# A nanobody against TusB

The target is the protein TusB from Enterobacterales.

Target sequence: MLYTVSRSPYQDDFNAMLGLISDTDDVLLIQNGVLLGINENRYLIELLRTGAGIYALEADIAARGLIEQISNRVQVIDYKGFVNLTVKHKQNFAW

Starting nanobody, numbered sequentially along the chain: QVQLVESGGGLVQAGGSLRLSCAASGSGFRIFLMGWYRQAPGKQREVVATSGEGGRTDYADSVKGRFTISRDNDKNTVDLQMNNLKPEDTADYYCRADTQDYDSYPNIYWGQGTQVTVSS

Here is the predicted structure of the unmutated complex.
Amino acid sequence: MLYTVSRSPYQDDFNAMLGLISDTDDVLLIQNGVLLGINENRYLIELLRTGAGIYALEADIAARGLIEQISNRVQVIDYKGFVNLTVKHKQNFAW
Amino acid sequence: QVQLVESGGGLVQAGGSLRLSCAASGSGFRIFLMGWYRQAPGKQREVVATSGEGGRTDYADSVKGRFTISRDNDKNTVDLQMNNLKPEDTADYYCRADTQDYDSYPNIYWGQGTQVTVSS
């Protein structure tokens, strides 16, 4: 499954999402959701523990001035990479 | 496809050192990120250390100052030097590679794992 995250969730909402993610899933950070992928964000460590692929859209990072803050544990992708993630998975879930 | 082969695991006394190595084979891919994860019995898999294409590294807090990740992009290898090992470091250690192919298709590859046991 592809989990698309467009905002920074509260802790309880985040814990519910974590319980669903497996190492065959991917997580895509877009819009304000890219803030989960910056260095020092406490939620990023928990996302990485799922074994899922963690991706963030380059355009949303750049628009927020976050290029130097994004963790090297997050794969930054362009729009073509975004489309490929959406077709890789049979199911997409917007969180 | 990318294949990952780990080596260097084993039994070591507390305070000792081990060096893990992972070699990636295959063609037609960029490897954006290589790293080491570990899983102790009855626990969730956790990230240990990662190395990006640009040489940026990151470490779990529990291993900072004791473990060093190094990556050789020419050989497509990633090594983990583990010093001052503790019994809590006992786990199966897995190599991981985050890739894209020439069409920007993303993939994640895992090695088979290598066991590290640290005795007291």

Everything said here about structures and binding comes from computational prediction, not from measurement.

## CDR3, CDR1 and their target contacts

For the S104G + N107D + I108P variant, predicted affinity falls steeply relative to the starting design, our baseline. In the baseline's CDR3, S104 rests against target K80 and hydrogen-bonds through its backbone to target N84, I108 covers target G53, and N107 makes only marginal contact. The variant cannot be placed reliably on TusB. Glycine adds flexibility and proline restricts the backbone, so the loop may lose its shape.

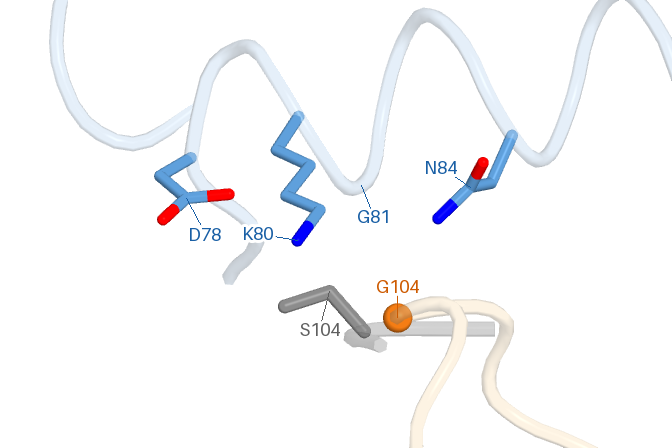
S104G, laid onto the baseline pose near target K80 and N84, with the old side chain gray, the new one orange and target residues blue. These views use one predicted model apiece and draw its polar contacts as dashes; only those that persist from model to model count as bonds in the text.

The F32N + Y59T variant's predicted grip is about as tight as before, and the baseline is kept. In CDR1, asparagine lies against target Q75 as phenylalanine did, although binder Q100 stops packing there. Position 59, in CDR2, has no persistent contact with either side chain. An aromatic ring at position 32 therefore seems dispensable.

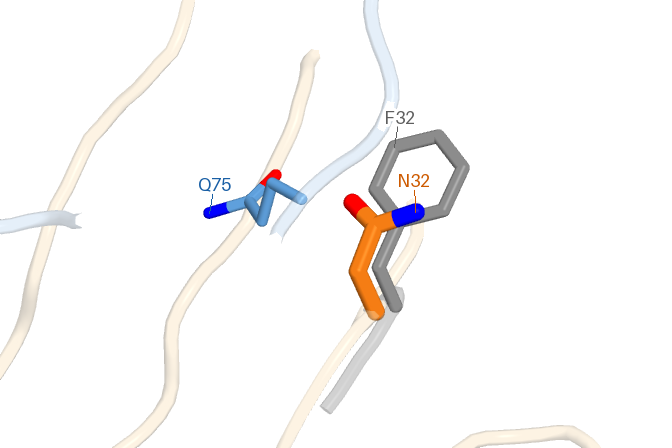
F32N beside target Q75.

Carrying D103Y + P106Y, the modelled complex appears far less stable than the baseline. Binder D103 makes a backbone hydrogen bond to target N84, while P106 sits against target Y55 and L85, a hydrophobic patch suited to its compact ring. With the tyrosines, no dependable binding mode emerges. Their bulk, or the loss of proline's rigidity, may unsettle CDR3.

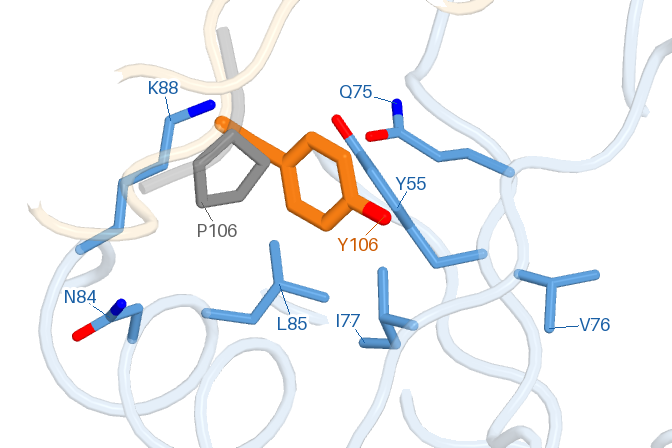
P106Y, laid onto the baseline pose near target Y55, L85 and K88.

For F32Y + D58H + T99E, computed affinity drops sharply, and the binder's position becomes uncertain. In the baseline, binder F32 contacts target Q75, T99 in CDR3 grazes it, and D58 in CDR2 forms a salt bridge with target R73. Histidine cannot supply that negative charge, a plausible cause, although either accompanying change could contribute.

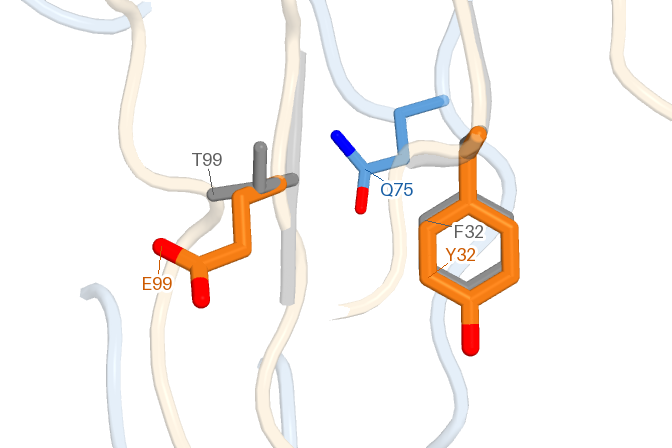
F32Y and T99E, laid onto the baseline pose around target Q75.

The F32N + T99L variant's grip is predicted to be much looser than before. Both binder positions border target Q75 in the baseline, but the variant finds no convincing placement. Since F32N was tolerated alongside Y59T, suspicion falls on T99L: a larger, nonpolar side chain may fit poorly here.

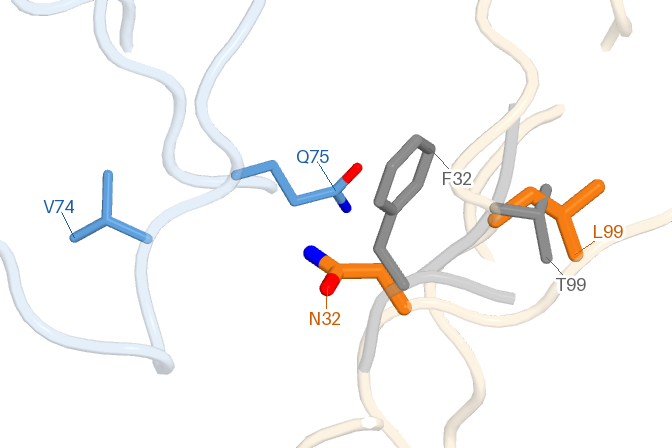
F32N and T99L near target V74 and Q75.

With S104Y + I108V, the predicted complex appears less stable than the baseline, and its geometry is unresolved. Tyrosine replaces the small serine that lies against the target helix at K80 and N84, while valine shortens the side chain over target G53. Crowding at the helix is one possible explanation.

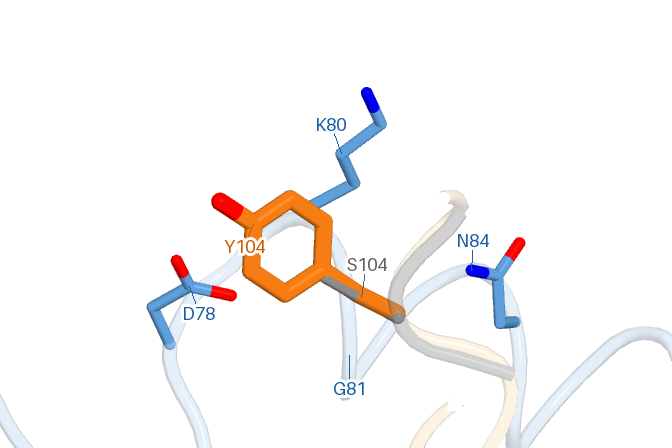
S104Y near target D78, K80, G81 and N84.

For D103E + N107D, expected affinity falls a long way, and no trustworthy arrangement is found. In the baseline, binder D103 bonds to target N84 through its backbone, and N107 brushes target Y55 and K88. Acids might seem well matched to this lysine-bearing helix, but the contacts do not explain the loss. None of the variants so far is carried forward.

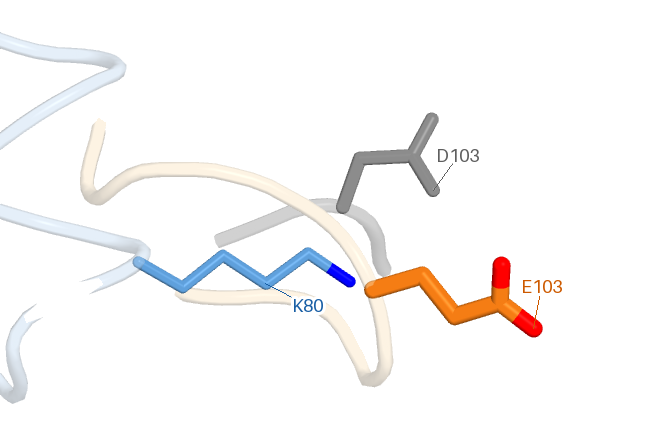
D103E near target K80.

## CDR2 and the target loop around R73

The F32H + D58E + Y105F variant's modelled grip is tighter than before, and it becomes the baseline. Binder E58 keeps the salt bridge to target R73 and extends along the loop, adding hydrogen bonds to S71, the backbone of N72 and, through its own backbone, R73. Binder T50 gains a hydrogen bond to target R73, and binder R56 one to the backbone of target I70.

Binder H32 still meets target Q75, and F105 retains the tyrosine's contacts with target N84 and K88. The longer reach of glutamate is the likeliest source of the gain, though it is not tested alone.

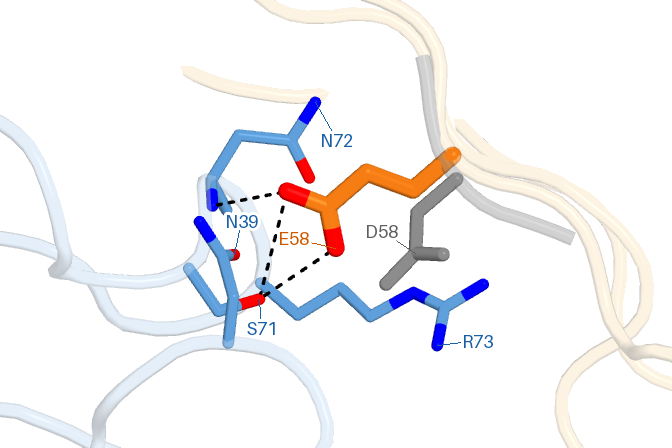
D58E among target N39, S71, N72 and R73.

Carrying E58V + N107Y, the computed complex appears much less stable than the new baseline, with no clear binding geometry. Valine can make neither the salt bridge to target R73 nor glutamate's side-chain hydrogen bonds. Tyrosine meanwhile adds bulk near target Y55 and K88. The result is consistent with a need for an acid at binder position 58.

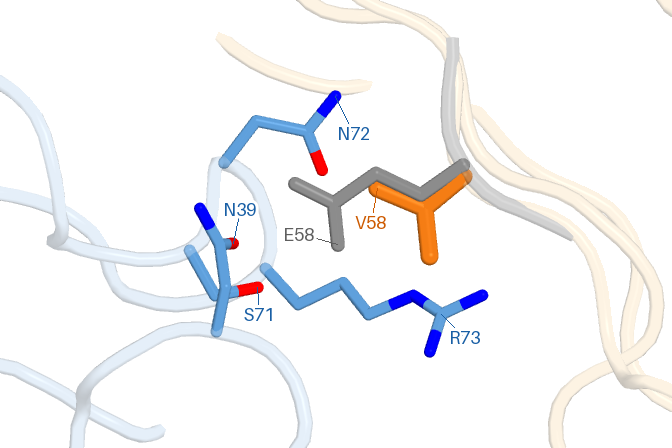
E58V, laid onto the baseline pose near target S71, N72 and R73.

## CDR3 along the target strands

For Q100I + D103N, predicted affinity rises, and both changes join the baseline. Binder Q100 hydrogen-bonded to target Q75 and lay against it, whereas isoleucine only skims it. Binder N103 keeps the backbone bond to target N84 but gives up the salt bridge that D103 made with target K80 in the preceding baseline. The contacts do not account for the improvement, but they suggest that neither lost interaction is essential.

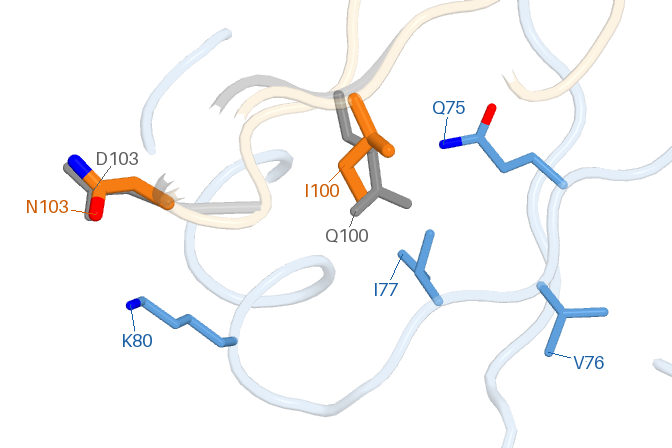
Q100I and D103N near target Q75, I77 and K80.

The R96I + D98N variant's expected grip is far looser than before, and its placement is unreliable. At the base of CDR3, R96 hydrogen-bonds to the backbone of target G51 and A52, while D98 scarcely reaches target Q75. Arginine is well suited to donating bonds to exposed carbonyl oxygens. Isoleucine cannot do so, which may remove an anchor.

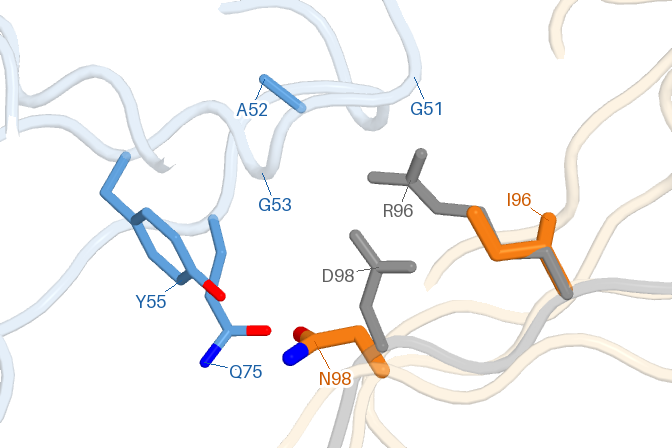
R96I and D98N, laid onto the baseline pose near target G51, A52 and Q75.

## The CDR2 and CDR3 flanks

With R56K + I108V, the modelled complex appears more stable, and this variant becomes the baseline. In CDR2, lysine trades arginine's bond to the backbone of target I70 for one to target N39. It keeps the backbone bond to target N72 and now also rests against that residue. Binder E58 loses contact with target S71, and binder T50 loses a hydrogen bond to target N72.

Binder V108 touches target G53 more lightly than isoleucine did. Lysine may simply fit better, though the credit cannot be divided. The acceptance of I108V here also points to S104Y as the likelier problem in their earlier pairing.

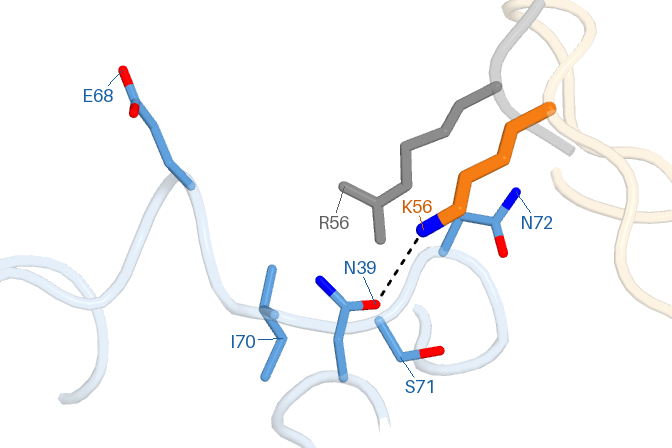
R56K among target N39, I70, S71 and N72.

For Y59G + F105S, computed affinity falls relative to the baseline. Binder S105 gains a hydrogen bond to target N84 but loses the ring's contact with target K88, and P106 loses its backbone bond to that lysine. An aromatic ring probably suits the lysine's long hydrocarbon stem better. Binder position 59 remains marginal to target R73, yet K56 loses its bond to target N39 and its packing on N72, so glycine may also loosen CDR2.

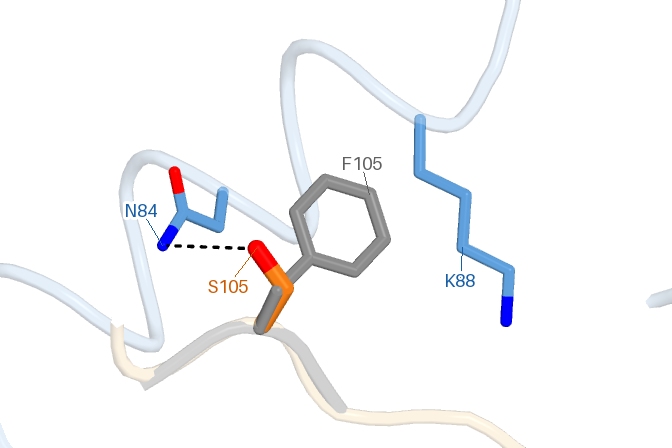
F105S beside target N84 and K88.

The R96M + N103W + S104Y variant's predicted grip is much looser than before, and no credible docking geometry remains. Methionine cannot reproduce arginine's bonds to the backbone of target G51 and A52. Large rings also replace the small binder residues that hydrogen-bond through their backbone to target N84. Any of these changes could be responsible.

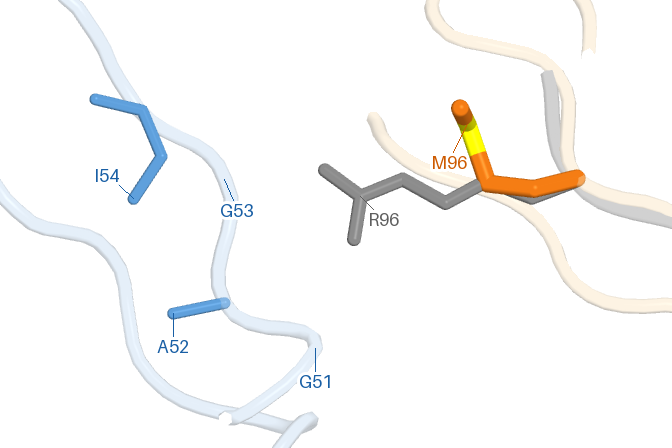
R96M, laid onto the baseline pose near target G51, A52 and G53.

## Around target N72, R73 and Q75

Carrying L33E + T99Y, the predicted complex appears far less stable than the baseline. In CDR1, L33 lay against target N72 and R73; glutamate gains a salt bridge to R73 but leaves N72. Tyrosine at binder position 99 loses the backbone bond that threonine now makes to target Q75. The whole binder shifts, gaining framework contacts while H32 and K56 lose hydrogen bonds to target V74 and N72, respectively. The added salt bridge apparently cannot compensate for the disturbed fit.

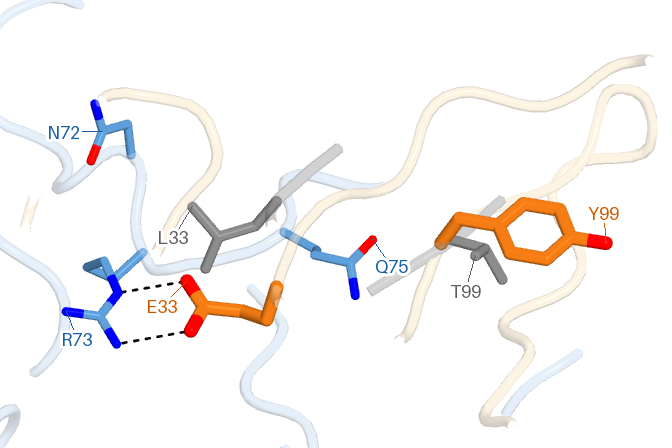
L33E and T99Y near target N72, R73 and Q75.

For Y59L + P106E, expected affinity drops steeply, and the binding mode is left undefined. Binder Y59 has only slight contact with target R73, whereas P106 lies on target Y55 and L85 and bonds through its backbone to K88. Glutamate would bring charge to that hydrophobic patch and, like the earlier tyrosine, remove proline's constraint. The loss of Y59 may also matter.

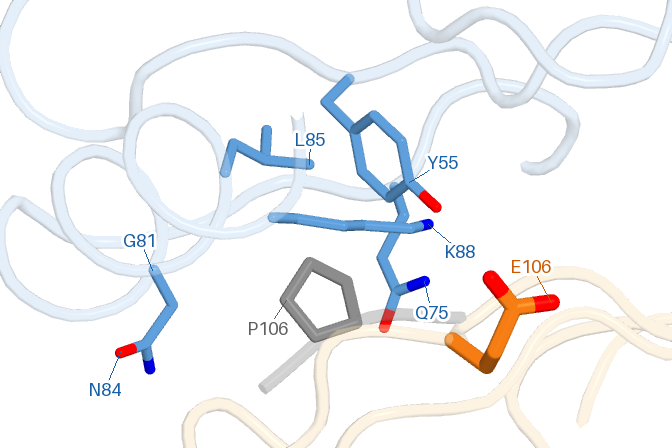
P106E, laid onto the baseline pose near target Y55, L85 and K88.

The E58I + I100V variant's modelled grip is far looser than before. Binder I58 fits against target N72 and R73, but the salt bridge and backbone bond to R73 disappear. So do the bonds from binder K56 to target N39 and from binder N107 to target K88. Binder V100 still skims target Q75 but no longer reaches I77. Packing alone seems a poor substitute for the acid at position 58.

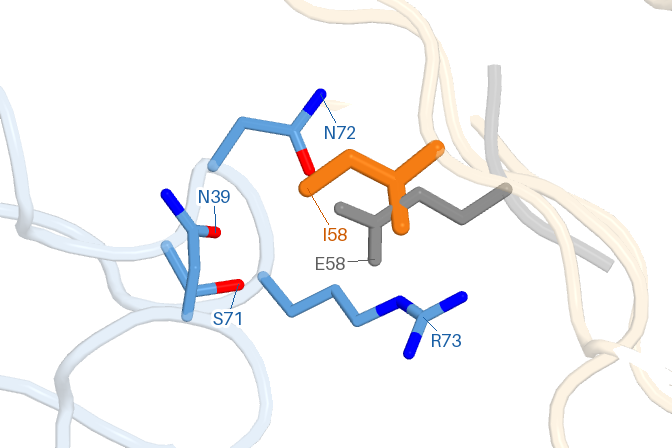
E58I among target N39, S71, N72 and R73.

With L33M + Y59Q, the computed complex appears much less stable than the baseline. Binder M33 only grazes target N72, where leucine sat firmly against both N72 and R73. Binder Q59 loses tyrosine's faint contact with target R73, and K56 stops packing against target N72. Leucine's branched shape may matter as much as its hydrophobicity, although the changes are not separated.

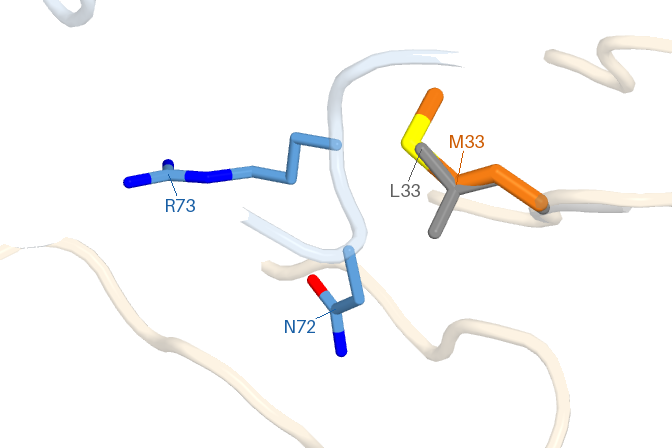
L33M beside target N72 and R73.

For Y59M + I100N, predicted affinity falls sharply, so the baseline again stands. Binder M59 remains marginal to target R73, and N100 brushes target Q75 but loses isoleucine's light contact with I77. Binder T50 and E58 regain bonds to target N72 and S71, respectively. However, binder H32 loses its bonds to the backbone of target N72 and V74, and framework R45 loses its salt bridge to target D23. The loss may arise indirectly, through altered loop positioning.

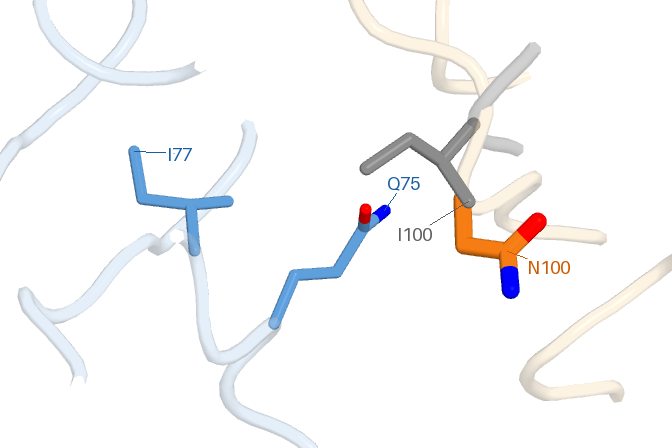
I100N near target Q75 and I77.

## The assembled interface

The best design is the last baseline, which carries F32H + R56K + D58E + Q100I + D103N + Y105F + I108V. Its interface is modelled with confidence, and its predicted binding is far stronger than that of the starting nanobody.

Final sequence: QVQLVESGGGLVQAGGSLRLSCAASGSGFRIHLMGWYRQAPGKQREVVATSGEGGKTEYADSVKGRFTISRDNDKNTVDLQMNNLKPEDTADYYCRADTIDYNSFPNVYWGQGTQVTVSS

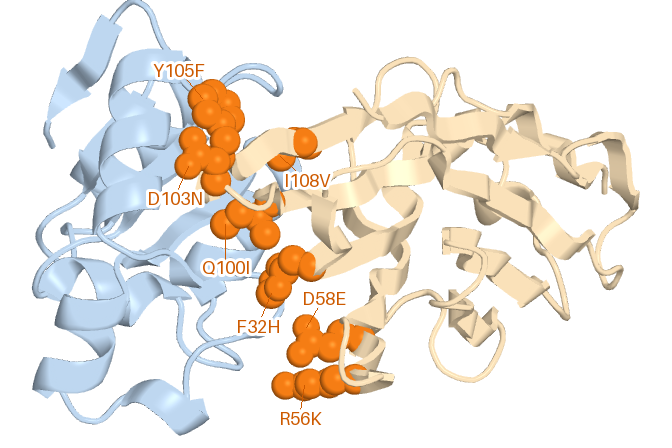
The final complex, with the target pale blue, the binder pale orange and side chains that differ from the start as orange spheres.

## What TusB asks of a binder

At the target loop around N72 and R73, the predictions favor an acid at binder position 58, preferably glutamate, with leucine at 33 and threonine at 50. Binder K56 reaches target N39, and H32 bonds to the target backbone. Along the neighboring strands and loop, the favored design has R96 bonding to the backbone of target G51 and A52, a small threonine at 99 beside target Q75, and isoleucine at 100.

At the target helix from K80 to K88, the predictions favor small polar residues at binder positions 103 and 104, an aromatic ring at 105 against K88, proline at 106 on the adjoining Y55 and L85 patch, and asparagine at 107. The binder's framework residues Y37, R45, V47 and W110 complete the contact at target D23, L48 and G51.

The predictions disfavor losing the acid at 58, replacing L33, R96 or P106, and adding bulk at 99, 103 or 104. Binder Y59 is also safer kept, since only the variant with threonine there holds level. Because all these changes come in combinations, each preference remains an inference.